Target, a TetR/AcrR family transcriptional regulator from Hyphomicrobiales: MAEGSRRYHHGDLRGALIETAIATLDLSPDAEITLRGLAKEVGVSPMAPYAHFDDKDALLDAIAVEGFRALSTCMREALRALPDSAALDKALSALAAAYVDFGLKRPGLYRVMFARPAAPQGTVVRDAGEDVFAELVKQFSGSGQNARRDAELAWSMVHGLTLLVGTGFIKEGPDLDHHVVEIGQLLSINPMG

Starting binder, a 63-residue minibinder: SEEIIRVIYKGKLYIVRAEKLKQKGDKYLMRVTYKGKRYILLLKKEKNGNYTVLRPVDLPPPQ

Backbone model:
Amino acid sequence: MAEGSRRYHHGDLRGALIETAIATLDLSPDAEITLRGLAKEVGVSPMAPYAHFDDKDALLDAIAVEGFRALSTCMREALRALPDSAALDKALSALAAAYVDFGLKRPGLYRVMFARPAAPQGTVVRDAGEDVFAELVKQFSGSGQNARRDAELAWSMVHGLTLLVGTGFIKEGPDLDHHVVEIGQLLSINPMG
Amino acid sequence: SEEIIRVIYKGKLYIVRAEKLKQKGDKYLMRVTYKGKRYILLLKKEKNGNYTVLRPVDLPPPQ
């Protein structure tokens, strides 16, 4: 292992470690991520990652942060594909579709994201998750007084759906497509407060 | 154990030095050296022997 192997395109080792870990989870969703394993794959000494991550938990938190950012991006892109005049049920269905698709196509990353604690307030995982939450809150802000509560329920429903599909309790295909549309419809007509 | 591979990305051909780190089916995690920089790429090997990139990456153009 050569110390000069830190010449990655980001210019720093921290980014290379996170990028490698995420690529590993995308290739092998059940992979166990370790600092020593990443050091080997990146081509640095076994101790080099500890300059950037105190322990495995710090690394897993950083992976989760990038996962939430990627998820938020997918959701924002789905909204951008809709006309500005799109009805609330269409916006919620598009967000639900993007969310579920992300979790099903990137199950290893999704697993790590939701295995990390988001409490207390101010943690890096909590802050990154707020981007997902903000996309949902925006949809309810014009519909009533309890936009935050409505967004929490919407997130709970899409997260639950993602897990039930991922475990096989709900099948992919037409049934899932129907559920996604109905989530948008149900949430748009249910005055939650 | 580096090899030379052909990678197609955004319609352009890259001929790069690569080391296989992990493989699952036709998908490969590889450490690639290109224009003096290292990249960790998730690749799919196509039937014609070329590789395609499965996640966005900031590769300088080949020219």
């Amino acid at each position: 292992m050569a110390e000069g192997s830190r010449r990655y395109h980001h210019g720093d080792l921290r980014g290379a470690l996170i990028e490698t870990a995420i690529a590993t989870l995308d290739l092998s969703p059940d992979a166990e991520i370790t600092l020593r394993g990443l050091a080997k794959e990146v081509g640095v000494s076994p101790m080099a990652p500890y300059a950037h991550f105190d322990d495995k938990d710090a690394l897993l938190d950083a992976i989760a942060v990038e996962g939430f950012r990627a998820l938020s991006t997918c959701m924002r892109e789905a909204l951008r594909a809709l006309p500005d005049s799109a009805a609330l049920d269409k916006a919620l269905s598009a967000l639900a579709a993007a969310y579920v698709d992300f979790g099903l196509k990137r199950p290893g990353l999704y697993r790590v994201m939701f295995a990390r604690p988001a409490a207390p307030q101010g943690t890096v995982v909590r802050d990154a998750g707020e981007d997902v939450f903000a996309e949902l809150v925006k949809q309810f802000s014009g519909s009533g007084q309890n936009a935050r509560r409505d967004a929490e329920l919407a997130w709970s429903m899409v997260h639950g759906l993602t897990l039930l599909v991922g475990t096989g309790f709900i099948k992919e295909g037409p049934d899932l497509d129907h559920h996604v549309v109905e989530i948008g419809q149900l949430l748009s007509i249910n005055p939650m407060g | 154990s580096e090899e030379i591979i052909r990678v197609i990305y955004k319609g352009k051909l890259y001929i790069v030095r690569a080391e296989k780190l992990k493989q699952k089916g036709d998908k490969y995690l590889m450490r690639v050296t290109y224009k003096g920089k290292r990249y960790i790429l998730l690749l799919k090997k196509e039937k014609n022997g070329n590789y395609t990139v499965l996640r966005p990456v900031d590769l300088p153009p080949p020219q």

The site is a largely helical surface where the target's nonpolar Ile22, Ala23, Leu27 and Val42 lie among acidic Glu19, Asp26 and Glu41, with the segment around His10 alongside. The binder faces it with a sheet of strands. Every structure and binding outcome here is a computed prediction, and none is measured. Each design is made from, and compared with, the best one so far, called the template.

Is R31K/K37Q/R38V an upgrade? No, it is a predicted downgrade. In the template, binder Arg31 hydrogen-bonds to the backbone of target Glu41, binder Lys37 rests on target His9, and binder Arg38 pairs its backbone with target Arg7 and His9. The variant cannot be placed reliably, so none of the mutations can be singled out.

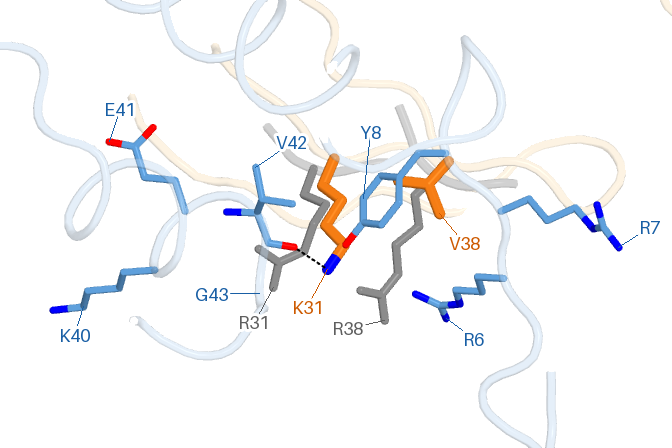
R38V and R31K near target Arg7, Tyr8 and Glu41, with old side chains gray, new ones orange and target residues blue. The close-ups each come from a single predicted structure, whose polar contacts are dashed; the discussion ignores those that don't recur across predictions.

Is K22M/L29M/R31V predicted to be the better binder? No, it is predicted worse. Binder Lys22, on strand 2, forms a salt bridge with target Glu41, and binder Leu29, on strand 3, covers target Ala23. No dependable pose emerges, but methionine and valine lack the charged groups that hold Glu41 by its side chain and backbone, a plausible cost.

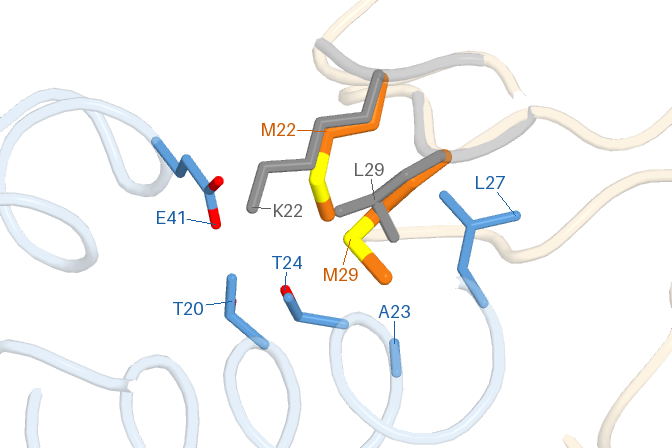
L29M and K22M, laid onto the template's pose, near target Ala23 and Glu41.

Does S1D/K22L/R55K make a better or a worse binder? A worse one, by prediction. Binder Ser1 has no lasting contact, Lys22 supplies the salt bridge, and Arg55, on strand 5, lies against target Ile22 near the like charge of target Arg106. Leucine cannot keep the bridge and lysine would not remove the repulsion, though the variant's placement is too uncertain to confirm either effect.

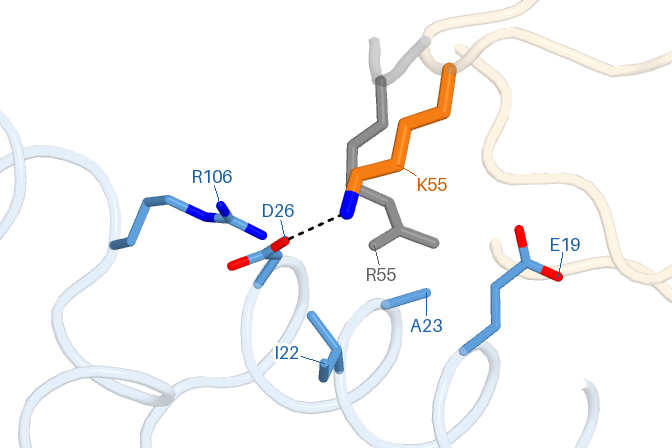
R55K with target Glu19, Ile22, Asp26 and Arg106.

How does R38F compare with the template in predicted affinity? It falls short. Binder Arg38, on strand 4, leans on target Tyr8 while its backbone pairs with the flanking residues. Phenylalanine could in principle do both, yet the variant finds no convincing pose. A rigid ring may suit this spot less well than a flexible, polar side chain.

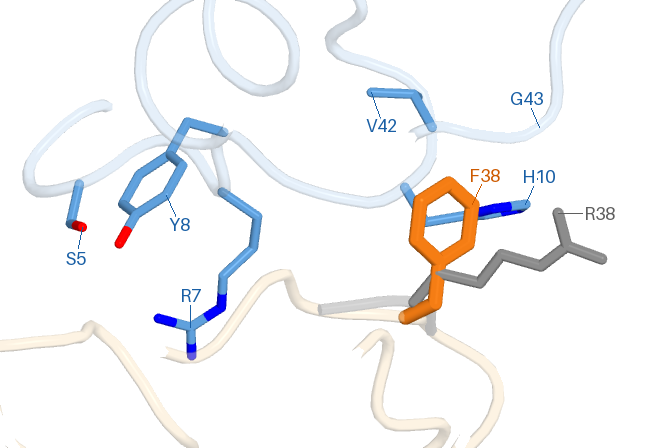
R38F with target Arg7, Tyr8 and His10.

Gain, loss or no change from R31L/R38M/Y39Q? A predicted loss, with the binding arrangement unresolved. Leucine cannot donate the hydrogen bond that binder Arg31 gives to target Glu41, and glutamine removes the ring that binder Tyr39 sets against target His9. Either could matter, as could the accompanying methionine.

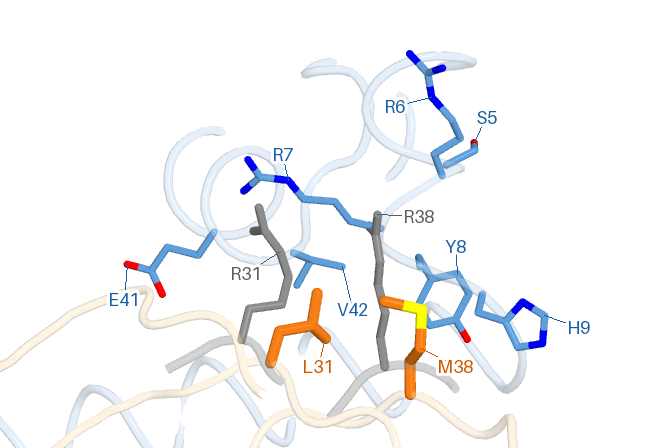
R38M and R31L with target Tyr8, His9 and Glu41.

Is L21A/I40V/L42S expected to increase affinity? No, a decrease is expected. Binder Leu21 touches target Glu41, binder Ile40 meets target Tyr8 and Thr20, and binder Leu42 lies over target Asp26 and Leu27. Every replacement is smaller, and the variant has no trustworthy pose. Together they probably remove too much nonpolar surface.

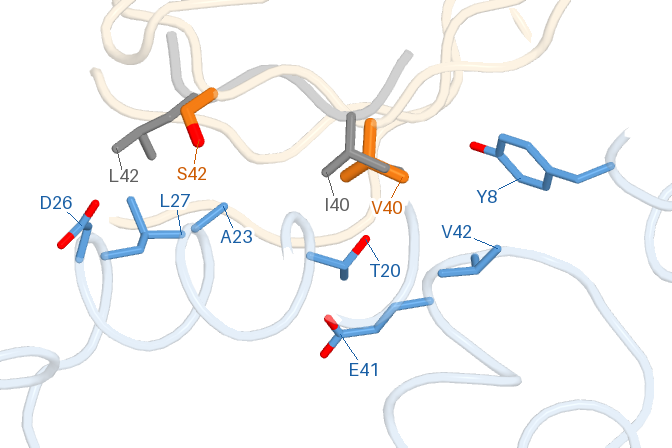
I40V and L42S with target Tyr8, Thr20, Asp26 and Leu27.

Is K27R an upgrade? No, the prediction is more of a sidegrade. Binder Lys27, on strand 3, only grazes target Leu27, whereas the longer arginine settles against it. That extra contact is apparently too little to matter, and the starting binder remains the template.

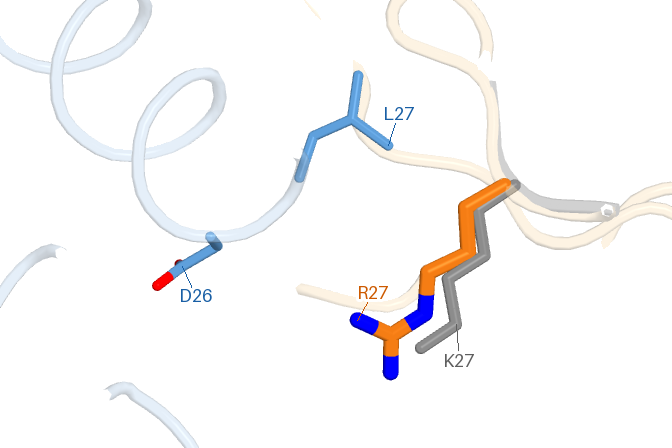
K27R with target Asp26 and Leu27.

Is K27R/I40V/K44R predicted to be the better binder? Yes, predicted better, and it becomes the template. Binder Arg27 now also hydrogen-bonds to the backbone of target Asp26 and Leu27, at a helix end where exposed carbonyls suit a positive donor. On strand 4, Val40 keeps isoleucine's contact with target Thr20 but trades target Tyr8 for Val42. Binder position 44 makes no steady contact before or after.

Elsewhere, the backbone pairing with target Arg7 and His9 disappears, while binder Arg31 and Arg38 gain bonds to the backbone of target Lys40 and Gly43, respectively. Since K27R alone is neutral, the benefit seems to need at least one of its companions.

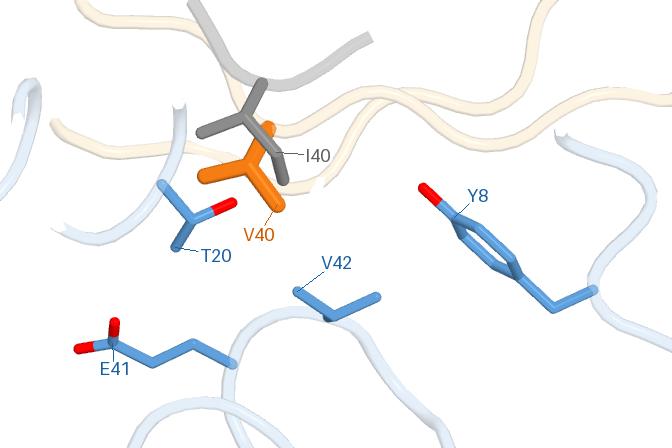
I40V with target Tyr8, Thr20 and Val42.

Does K37T/R38F/Y39T/L42G make a better or a worse binder? A far worse one is predicted, with no reliable placement. Binder Lys37 and Tyr39 now offer little contact, but phenylalanine cannot reproduce Arg38's bond to target Gly43, and glycine leaves no side chain to cover target Leu27. Glycine may also loosen strand 4.

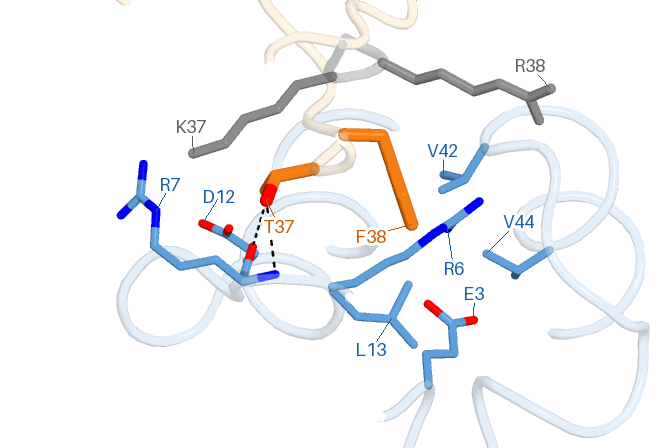
R38F and K37T with target Arg7, Asp12, Leu13 and Val42.

How does K24L/R31F/K37N/R55I compare in predicted affinity? It falls far short of the template. Binder Lys24 lies against target Leu27, binder Arg31 bonds to the backbone of target Lys40 and Glu41, and binder Arg55 now forms salt bridges with target Glu19 and Asp26. The variant's contacts are uncertain, but nonpolar replacements for those arginines cannot keep their polar bonds, a likely reason for the drop.

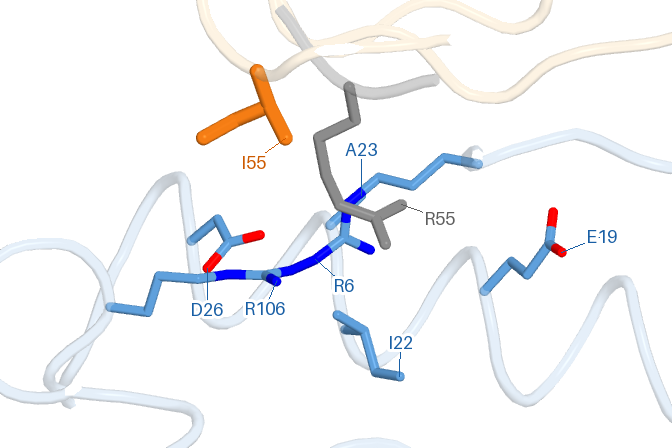
R55I with target Glu19, Ile22, Ala23 and Asp26.

Gain, loss or no change from R38T? Essentially no change is predicted, so the template stays. Binder Thr38 keeps the backbone hydrogen bond to target His10 and gives up arginine's bond to target Gly43. That bond, and the positive charge here, therefore look dispensable.

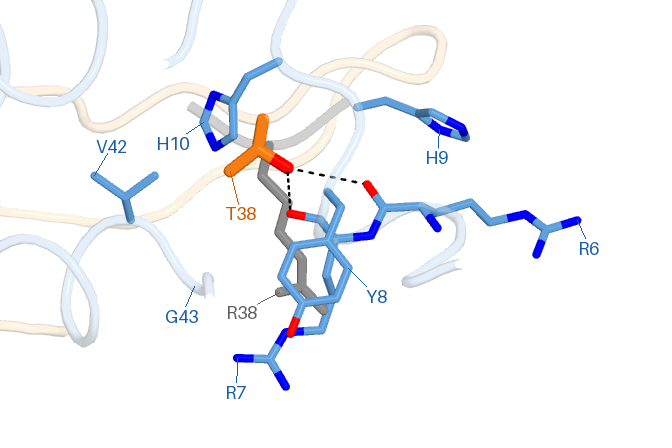
R38T with target His10 and Gly43.

Is R27A/R31K/R38D expected to increase affinity? No, a large decrease is expected. These binder arginines all donate hydrogen bonds to the target backbone, around Leu27, Glu41 and Gly43. Alanine and aspartate side chains cannot do so, and lysine spans neighboring carbonyls less readily. No firm pose is available, but the tolerance of R38T points toward binder positions 27 and 31, or toward the new negative charge.

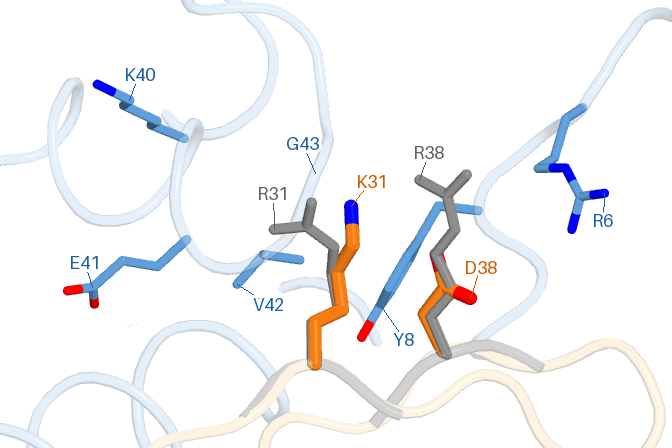
R38D and R31K, laid onto the template's pose, near target Lys40, Glu41 and Gly43.

Is R27K/V40I/L42Y/R55K an upgrade? No, it is a large predicted downgrade. It reverses two mutations carried in the template, puts a ring where binder Leu42 meets target Leu27, and shortens the side chain that bridges target Glu19 and Asp26. Lysine may reach both acids less easily, but without a credible pose the blame cannot be divided.

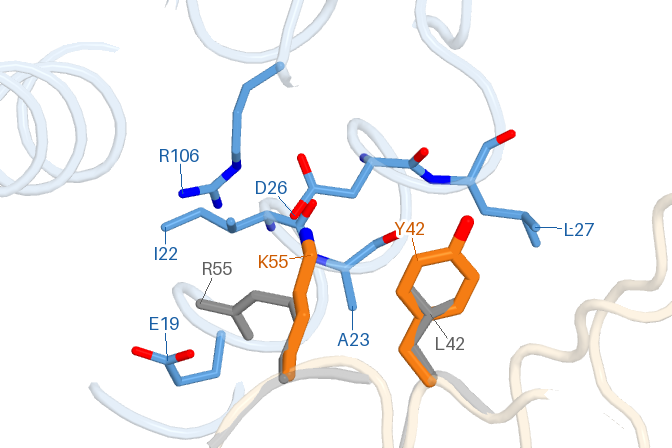
R55K and L42Y, laid onto the template's pose, near target Glu19, Asp26 and Leu27.

Is L21F/K22M/L29Q predicted to be the better binder? No, it is predicted far worse, and its position on the target is unclear. Binder Leu21 and Lys22 both engage target Glu41, so the mutations add bulk and remove a complementary charge there. Glutamine also brings a polar amide to the spot where binder Leu29 covers target Ala23, probably a poor match for a methyl group.

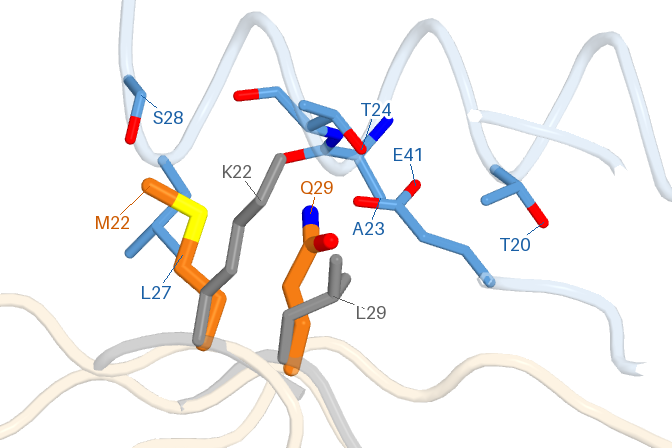
L29Q and K22M, laid onto the template's pose, near target Ala23 and Glu41.

Does R27K/M30Y/L42F make a better or a worse binder? A far worse one, by prediction, with no settled pose. Binder Arg27 and Leu42 both meet target Leu27, so changing them together may disturb hydrogen bonding and packing at that helix end. Binder Met30 has no regular target contact, though replacing it could affect the fold.

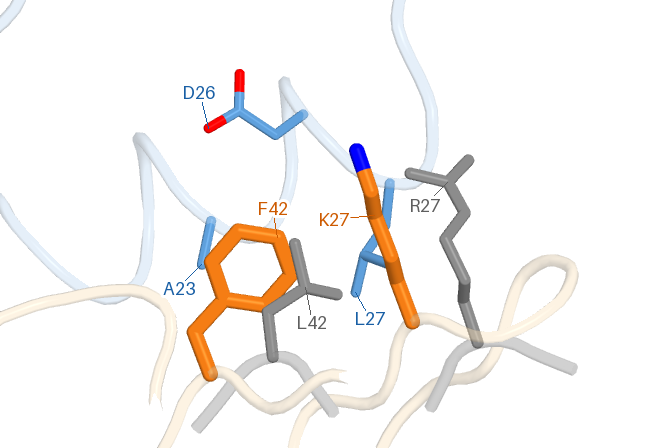
L42F and R27K with target Ala23, Asp26 and Leu27.

How does Q23K/L42Y/P62A compare in predicted affinity? It outperforms the template and replaces it. Binder Tyr42 keeps leucine's contact with target Leu27 and adds packing and a hydrogen bond to the backbone at target Asp26. Binder position 23 skims target Leu27 before and after, and binder Ala62, in the tail, newly brushes target Gly43.

The pose also shifts. Binder Lys22 reaches target Leu27, binder Val57 reaches target Ala16, and binder Arg38 moves its bond from target Gly43 to Val42. Binder Arg27 loses its bond to target Asp26, and binder Val40 leaves target Val42. No single mutation can take the credit.

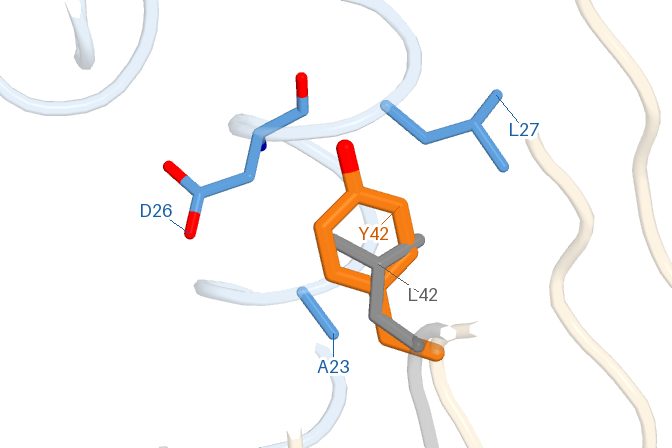
L42Y with target Ala23, Asp26 and Leu27.

Gain, loss or no change from Y42L? A large predicted gain, giving a new template. Binder Leu42 gives up tyrosine's contacts with target Asp26 and simply rests on target Leu27. Meanwhile, binder Arg27 gains bonds to the backbone of both, and binder Arg55 gains a salt bridge with target Glu19. The smaller side chain may let these arginines settle more closely. The reversal also suggests that the previous gain comes from Q23K, P62A or both, although their faint contacts do not explain how.

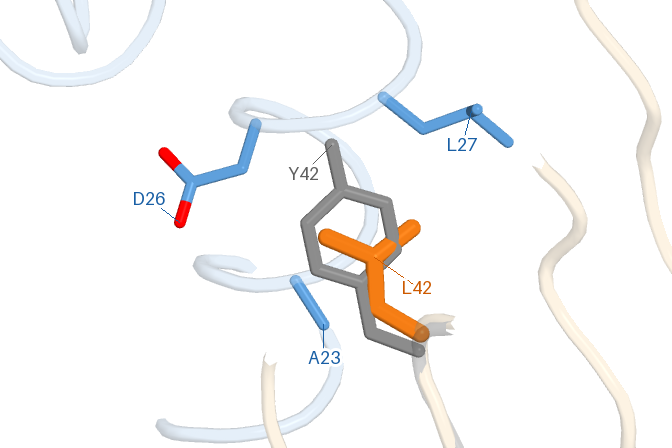
Y42L with target Ala23, Asp26 and Leu27.

Is I4E/K10E/E19K/D58P expected to increase affinity? Yes, an increase is expected, and the mutations are kept. Binder positions 4 and 19 have no stable target contact in either form, and binder Glu10 loses lysine's glancing touch on target Met1 and Glu3. On strand 5, Asp58 lies against target His10, whereas Pro58 only grazes target His10 and Ala16. Binder Arg27 also lets go of target Leu27, and binder Arg55 of target Ile22. These contacts do not explain the improvement.

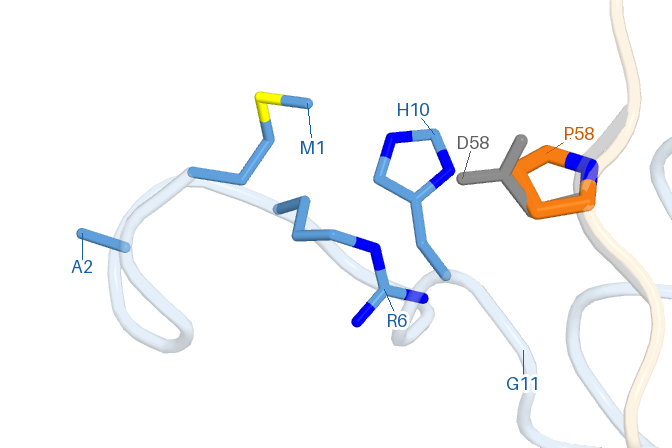
D58P with target Arg6, His10 and Gly11.

This last design is the best overall, predicted to bind far better than the start and with a confidently modeled interface. It carries I4E/K10E/E19K/Q23K/K27R/I40V/K44R/D58P/P62A.

Its sequence: SEEEIRVIYEGKLYIVRAKKLKKKGDRYLMRVTYKGKRYVLLLRKEKNGNYTVLRPVPLPPAQ

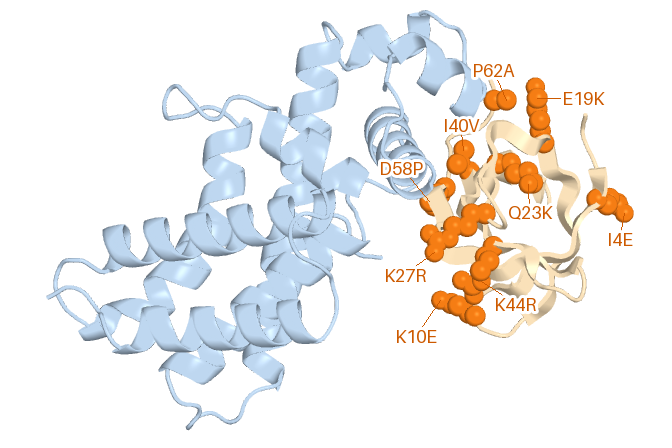
The final complex, with the target pale blue, the binder pale orange and side chains that differ from the start as orange spheres.

The predictions favor a binder with a compact aliphatic center and a positive rim. In the center, binder Leu29, Val40 and Leu42 meet target Ala23, Thr20 and Leu27, respectively. Binder Leu21 and Lys24 add packing on target Glu41 and Leu27, while binder Val57, Leu59 and Pro60 extend it to target Ala16, Val42 and Leu13. On the rim, binder Lys22 pairs with target Glu41, binder Arg55 with target Glu19 and Asp26, and binder Arg31 with the backbone of target Lys40 and Glu41. Arginine is retained at binder position 27, though its contacts vary, and position 38 accepts arginine or threonine.

The clearest things to avoid, each isolated by a single mutation, are phenylalanine at binder position 38 and tyrosine in place of binder Leu42. Every design that replaces binder Leu21, Lys22, Leu29, Arg31 or Arg55 is also predicted worse, even where lysine stands in for arginine. Those mutations always come in groups, so the predictions favor keeping these residues without establishing what each is worth alone.